# Substitutions in a minibinder against a PIN family toxin

The starting design was an 88-residue helical minibinder that lay with its first helix across the target, a putative PIN family toxin component of a toxin-antitoxin system from an Anaerolineae bacterium. All structures and outcomes here were predicted by computation, and none was tested by experiment.

Target sequence: MRVILDANLFISAVLVPYGRPAQILQAWRDGRFELVMSPAILAEIRRVLHYPRLQRKHGWSESEIDAFLDGLRAAAIIVPGRVKLAVVRDNPTDDKYVSAAVEADAAYIISGDEHLKAIGSYQGIMILAPAAFLQDVLGMLE

Starting design: KKLAKNISDKDQRKLYRYLWQALILKSGAKKIGGELEKEGNEFYNEVSSYLDELEKKEKVSKKELKEAFKKYKKIQDKLIEKIKKAFQ

Predicted structure:
Amino acid sequence: MRVILDANLFISAVLVPYGRPAQILQAWRDGRFELVMSPAILAEIRRVLHYPRLQRKHGWSESEIDAFLDGLRAAAIIVPGRVKLAVVRDNPTDDKYVSAAVEADAAYIISGDEHLKAIGSYQGIMILAPAAFLQDVLGMLE
Amino acid sequence: KKLAKNISDKDQRKLYRYLWQALILKSGAKKIGGELEKEGNEFYNEVSSYLDELEKKEKVSKKELKEAFKKYKKIQDKLIEKIKKAFQ
């Protein structure tokens, strides 16, 4: 199955080796789902990695940030970003996740964001919190 | 970038997933330092070098690829556990 992950899940997993984000990325490593990315989602991850507060925490050079994003781009299914939707009215910057999911025919979008979660589903795509995805889809109890 | 032409898209993504994970483990191991930092660097360099080698090849056997996946999973899992213990 194809899955979209919120950019913050990647950031959290980079900072700590435990918790729900780390478990979801472990499930990806184990082949439990296929990760989908778009240029817009990759750009957001890069932007967040450059926030001064987060740079102090991860301590990565520009070449390390480039390698991380290039590796993610090579490891994921990439959609070109041809679909442009206006769905998340209270937070339009989250439209990129729904757009990528529609373009890839993804089954799930995983996010802790309240604006995305409030949608619940879109065209058969389920929007789930990390805990619900781990427990209800992957059968992984905390 | 395309690796050896006979590698499926799924297997190519799996190889790059190991490279991506190796980079994260290198970063985590660097924060701890010592012998673990060396192990993290060695794993990243090994996966990176293998991918560079595959970029130059026309073909790779399924057996070779399967053995590489088995090896990298073992190294990765050991490094993850060592890093998790050091964070406790």
């Amino acid at each position: 199955m194809r899955v979209i992950l919120d950019a913050n899940l990647f950031i959290s997993a980079v900072l700590v080796p435990y918790g729900r984000p780390a478990q979801i990325l472990q499930a990806w490593r184990d082949g439990r789902f296929e990760l989908v990315m778009s240029p817009a989602i990759l750009a957001e991850i890069r932007r967040v990695l450059h926030y001064p507060r987060l740079q102090r925490k991860h301590g990565w050079s520009e070449s390390e940030i480039d390698a991380f994003l290039d590796g993610l781009r090579a490891a994921a299914i990439i959609v070109p970003g041809r679909v442009k939707l206006a769905v998340v009215r209270d937070n339009p910057t989250d439209d990129k996740y729904v757009s990528a999911a529609v373009e890839a025919d993804a089954a799930y979008i995983i996010s802790g964001d309240e604006h995305l979660k409030a949608i619940g589903s879109y065209q058969g795509i389920m929007i789930l919190a990390p805990a619900a995805f781990l427990q209800d889809v992957l059968g992984m109890l905390e | 970038k395309k690796l050896a032409k006979n590698i499926s898209d799924k297997d190519q993504r799996k190889l790059y997933r190991y490279l991506w994970q190796a980079l994260i483990l290198k970063s985590g191991a660097k924060k701890i330092g010592g012998e673990l930092e060396k192990e993290g660097n060695e794993f990243y360099n090994e996966v990176s070098s293998y991918l560079d080698e595959l970029e130059k090849k026309e073909k790779v056997s399924k057996k070779e690829l399967k053995e590489a996946f088995k090896k990298y999973k073992k190294i990765q899992d050991k490094l993850i556990e060592k890093i998790k213990k050091a964070f406790q």

On helix 1, binder Trp20 sat in a hydrophobic pocket formed by target Phe10, Leu25, Trp28, Phe68, Gly71 and Leu72, while binder Leu23 and Ile24 also leaned on target Phe68. Binder Tyr16 covered target Ala74 and Ala75. Among the polar contacts, binder Arg13 paired with target Glu34, and binder Gln21 and Ser27 hydrogen-bonded to target Arg29 and Trp60, respectively. From helix 3, binder Lys84 and Phe87 rested on target Pro17.

## Trial 1: Gly28→Gln

Swapping in Gly28→Gln was predicted to make the design a far stronger binder. The glycine, in helix 1, had made no lasting contact with the target. Glutamine hydrogen-bonded to the backbone of target Ala13 and Val14 and lay against Pro17. Its amide probably anchored an unused stretch of the helix, and replacing glycine may also have steadied the helix itself. This variant became the reference, the best design so far and the basis for further substitutions.

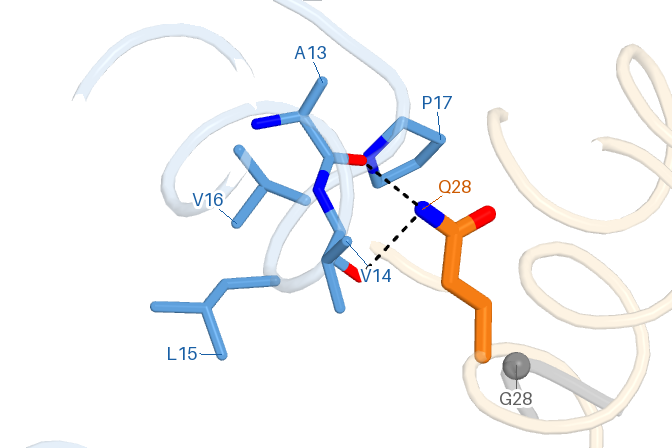
Gly28→Gln beside target Ala13 to Pro17, with the old residue in gray, the new one in orange and the target's residues in blue. Here and below, any dashes link polar atoms that lie close in one sampled model; the text counts only contacts that most of the models share.

## Trial 2: Phe87→Tyr

Phe87→Tyr left the binder's modelled hold on the target about as it was. Either ring at this helix 3 position lay against target Pro17 and Tyr18, and the added hydroxyl found no new partner. The reference kept phenylalanine.

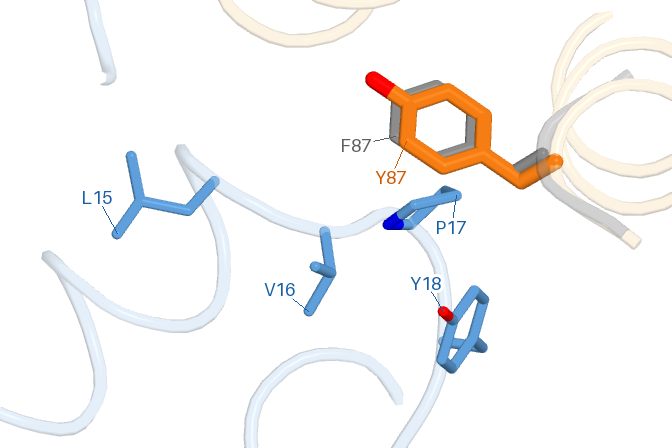
Phe87→Tyr beside target Leu15, Val16, Pro17 and Tyr18.

## Trial 3: Leu23→Met

The predicted consequence of Leu23→Met was essentially preserved binding. Methionine retained leucine's contacts with target Ala67 and Phe68 and also reached Glu64. Its greater flexibility may have offset that extra reach, and it was not adopted.

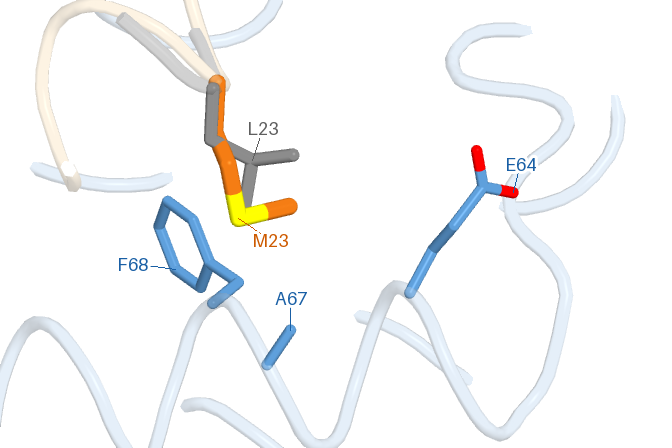
Leu23→Met with target Glu64, Ala67 and Phe68.

## Trial 4: Gln76→Thr

Against the reference, Gln76→Thr roughly tied on computed binding. Both side chains only grazed target Arg29 from helix 3, so there was apparently little to gain or lose. Glutamine stayed.

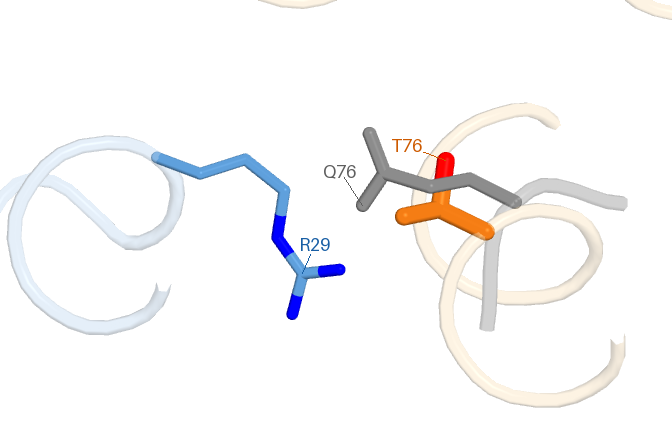
Gln76→Thr near target Arg29.

## Trial 5: Tyr16→Val

With Tyr16→Val, the complex was expected to form far less readily. Tyrosine had covered target Ala74 and Ala75, whereas valine touched Gly71 and Ala74. Binder Arg13 also came away from target Ala76 and Ile77. A broad ring probably suits this alanine-rich surface better than a short, branched side chain, which is also less favorable in a helix. The substitution was dropped.

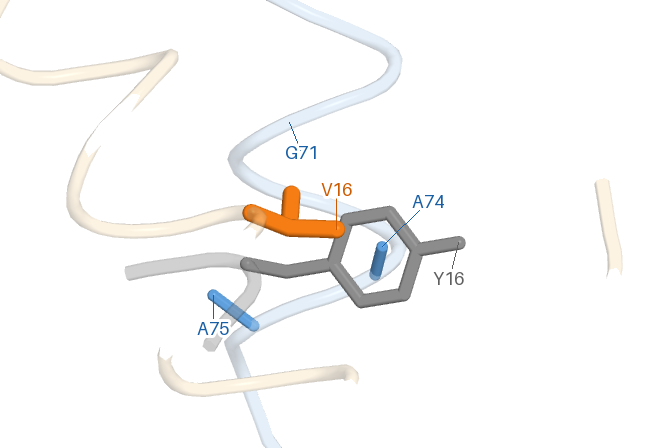
Tyr16→Val with target Gly71, Ala74 and Ala75.

## Trial 6: Asp9→Glu

Swapping in Asp9→Glu was predicted to give about as good a binder. Neither acid at this helix 1 position engaged the target consistently, and the charge was the same. The reference did not change.

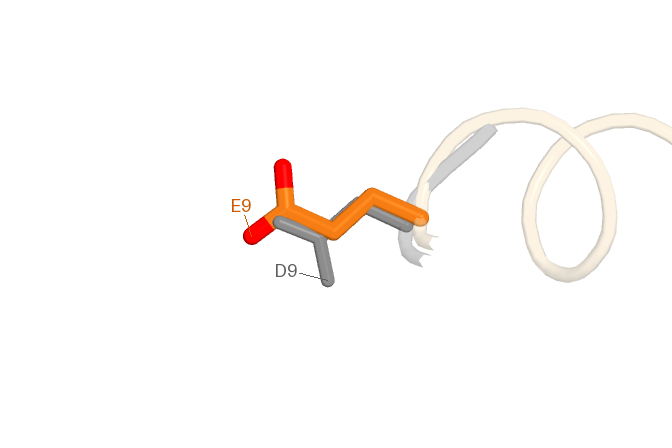
Asp9→Glu, with no target residue near enough to be drawn.

## Trial 7: Arg13→Gln/Trp20→Ser

Arg13→Gln/Trp20→Ser left the computed hold much like that of the reference. Binder Gln13 kept target Ala75 but no longer reached Ala76 or Ile77. Binder Ser20 touched only target Phe68, giving up the rest of the pocket and tryptophan's hydrogen bond to the Phe68 backbone. Elsewhere, binder Leu23 gained packing and a backbone hydrogen bond with target Trp60, while binder Ser27 and Gln28 lost their hydrogen bonds to target Trp60 and Val14, respectively.

The contacts do not readily explain a tie after so much lost packing. The bulky tryptophan may have carried a cost of its own, but the paired substitutions could not be judged separately. Neither was kept.

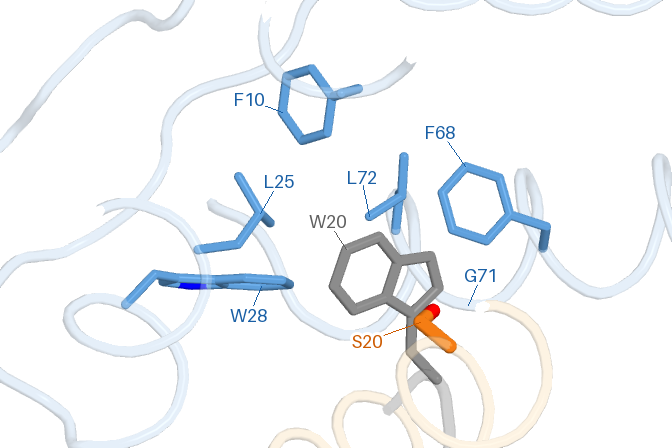
Trp20→Ser among target Phe10, Leu25, Trp28, Phe68, Gly71 and Leu72.

## Trial 8: Lys10→Glu/Gln28→Arg

The predicted consequence of Lys10→Glu/Gln28→Arg was weakened binding. Binder Lys10, in helix 1, had brushed target Glu34, while glutamate made no stable contact. Binder Arg28 still bonded to the backbone of target Ala13 and touched Pro17, but exchanged Val14 for Val16. Binder Arg17 also lost its packing against target Arg29. A poorer fit of the longer arginine, a negative charge near target Glu34, or both could account for the decline. The pair was discarded.

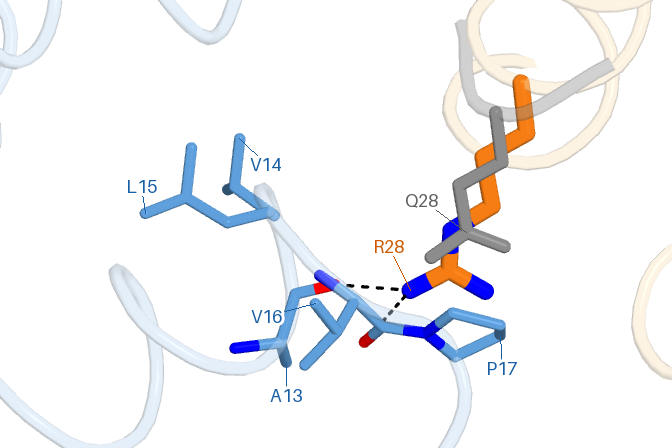
Gln28→Arg beside target Ala13 to Pro17.

## Trial 9: Lys10→Met/Ile24→Met

Against the reference, Lys10→Met/Ile24→Met lost on modelled binding. Binder position 10 again gave up its faint contact with target Glu34. Binder Met24 kept isoleucine's partners, target Val14 and Phe68, and added Ala13, while binder Arg13 slipped off target Ile77. The more rigid isoleucine may have fitted better, although this trial and the previous one both removed binder Lys10, so its charge could also matter. Neither substitution was carried forward.

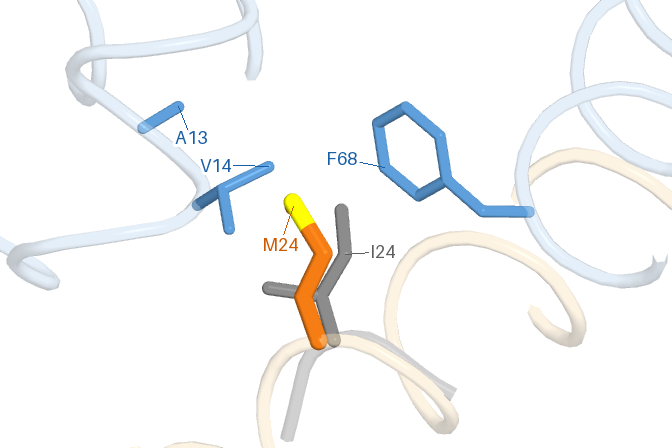
Ile24→Met with target Ala13, Val14 and Phe68.

## Trial 10: Gly40→Ala/Ile83→Val

With Gly40→Ala/Ile83→Val, the complex was predicted to form more readily. Binder position 40, in helix 2, had no persistent target contact before or after, and binder Val83 in helix 3 met target Pro17 as isoleucine had. The contacts therefore do not explain the gain. Alanine may have stabilized helix 2, or valine may have fitted more comfortably, but neither was tried alone. Both entered the reference.

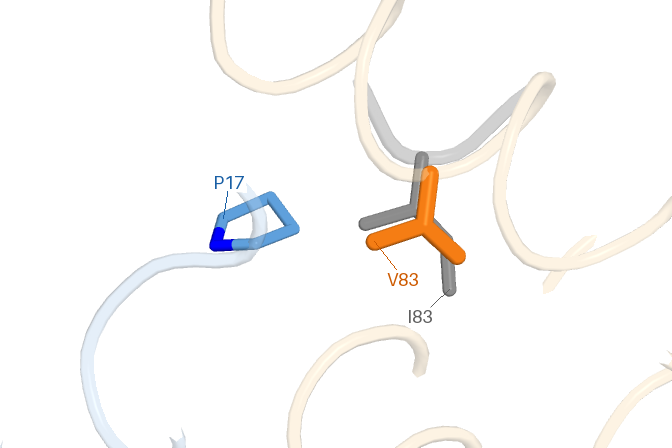
Ile83→Val next to target Pro17.

## Trial 11: Trp20→Ile

Swapping in Trp20→Ile gave a stronger predicted binder. Isoleucine kept target Trp28, Phe68, Gly71 and Leu72, while losing Phe10, Leu25 and the hydrogen bond to the Phe68 backbone. Binder Leu23 gained packing against target Trp60 and Glu64, and its backbone bonded to that tryptophan. Binder Arg13 lost its salt bridge to target Glu34 and its contacts with Ala76 and Ile77.

A similar shift toward target Trp60 had accompanied serine in trial 7. This suggests that a smaller residue let helix 1 settle against that loop, with isoleucine still offering the pocket a hydrophobic surface. The variant became the reference.

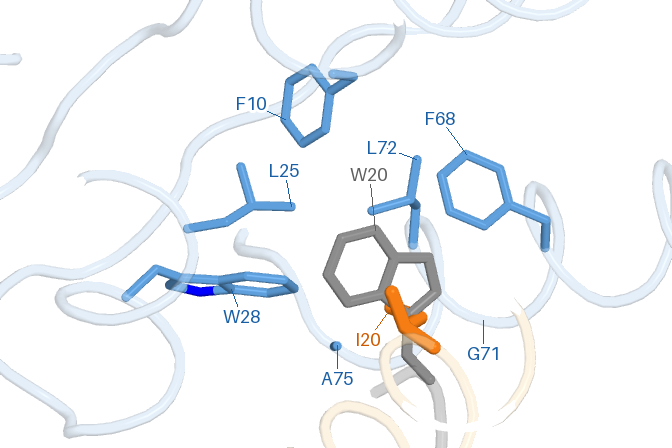
Trp20→Ile among target Phe10, Leu25, Trp28, Phe68, Gly71, Leu72 and Ala75.

## Trial 12: Leu23→Gln

Leu23→Gln left the modelled hold about where it stood. Glutamine still lay against target Trp60 and Phe68 and bonded to the backbone of Glu64, but no longer touched Ala67. The salt bridge from binder Arg13 to target Glu34 returned as the one from binder Lys26 to target Glu64 disappeared. These exchanges may have balanced out, and leucine remained.

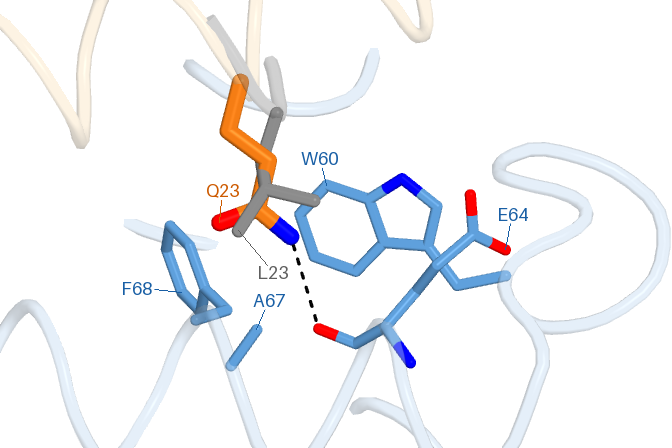
Leu23→Gln with target Trp60, Glu64, Ala67 and Phe68.

## Trial 13: Lys30→Glu

The computed consequence of Lys30→Glu was largely unchanged binding. Lysine had bonded from helix 1 to the backbone of target Gly59, whereas glutamate sat near the similarly charged target Glu64. That looks unfavorable, but shifts elsewhere may have compensated, including new hydrogen bonds from binder Ser27 to target Trp60 and from binder Arg17 to the backbone of target Trp28. The reference kept lysine.

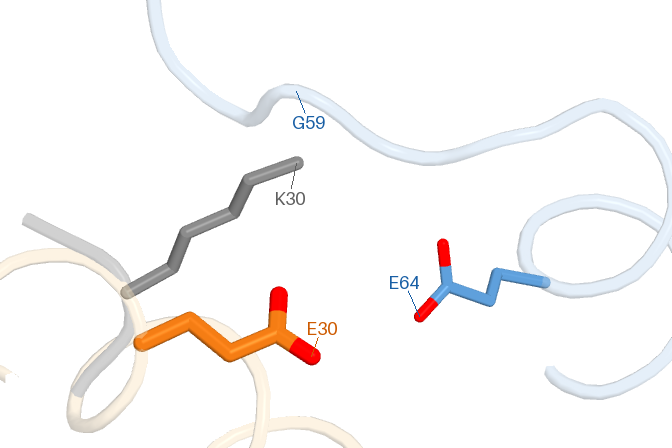
Lys30→Glu near target Gly59 and Glu64.

## Trial 14: Ile20→Tyr

Against the reference, Ile20→Tyr lost on predicted binding. Tyrosine touched target Trp28, Phe68 and Leu72, but no longer Gly71. Binder Leu23 parted from target Trp60, and binder Arg13 regained target Glu34 and Ile77. This resembled the arrangement with tryptophan, supporting the idea that a large ring here kept the helix from its better seating. Isoleucine stayed.

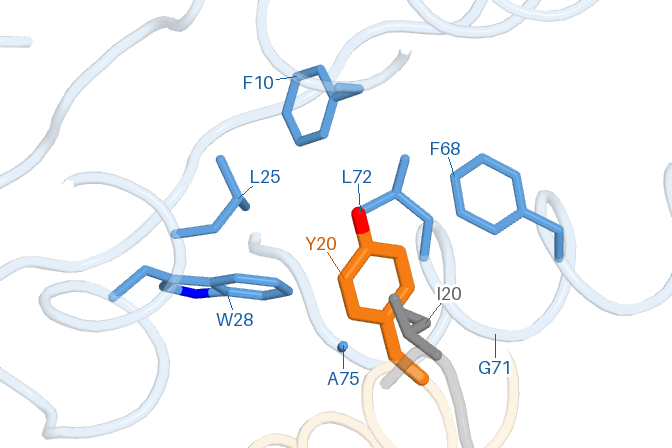
Ile20→Tyr among target Phe10, Leu25, Trp28, Phe68, Gly71, Leu72 and Ala75.

## Trial 15: Phe87→Trp

With Phe87→Trp, the complex was expected to form about as readily. The larger ring met the same target residues, Pro17 and Tyr18, amid scattered gains and losses along helix 1. Taken with trial 2, this suggested that the loop accepted various aromatic rings without rewarding extra size. The substitution was not retained.

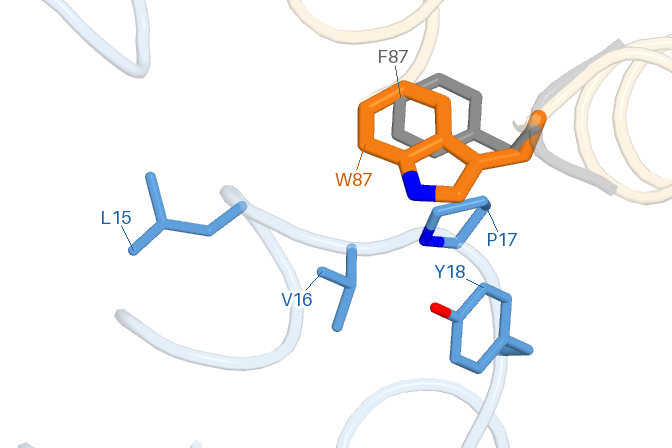
Phe87→Trp beside target Leu15, Val16, Pro17 and Tyr18.

## Trial 16: Ile20→Val

Swapping in Ile20→Val was predicted to leave a roughly equal binder. Valine reached target Trp28, Phe68, Gly71 and Leu72 just as isoleucine did, although binder Ser27 lost its packing against target His58. Either compact, branched side chain seemed sufficient for the pocket, and the reference stood.

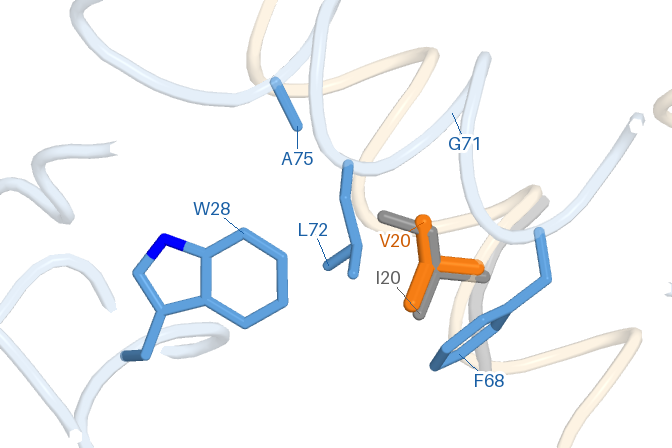
Ile20→Val with target Trp28, Phe68, Gly71, Leu72 and Ala75.

## The final design

The best design was that of trial 11, carrying Trp20→Ile/Gly28→Gln/Gly40→Ala/Ile83→Val. It was predicted to bind far better than the starting design, and its interface was modelled with confidence.

Final sequence: KKLAKNISDKDQRKLYRYLIQALILKSQAKKIGGELEKEANEFYNEVSSYLDELEKKEKVSKKELKEAFKKYKKIQDKLIEKVKKAFQ

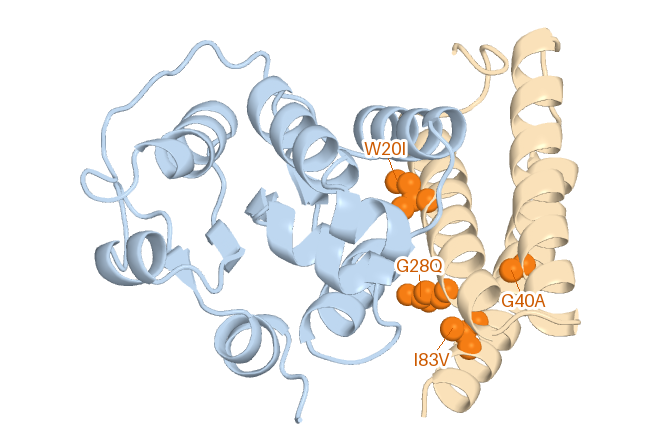
The final complex, with the target in pale blue, the binder in pale orange and the side chains that differ from the start as orange spheres.

## What this target wants from a binder

The predictions favor a helix with a hydrophobic center over target Phe68 and polar side chains that reach exposed target backbone. The clearest gain came from glutamine at binder position 28, bonding to target Ala13 and Val14. At binder position 20 they favor isoleucine or valine over tryptophan or tyrosine, even though tryptophan touched more of the pocket. At binder position 16 the preference is reversed, with tyrosine over target Ala74 and Ala75 faring far better than valine.

Binder position 23 accepted leucine, methionine or glutamine, and position 87 accepted phenylalanine, tyrosine or tryptophan against target Pro17 and Tyr18. Binder Ala40 and Val83 were favored as a pair. The predictions argue against valine at binder position 16 and bulky rings at 20, and against leaving glycine at 28. More tentatively, they disfavor arginine at 28, methionine at 24 and the removal of binder Lys10, each of which was seen only in a paired substitution.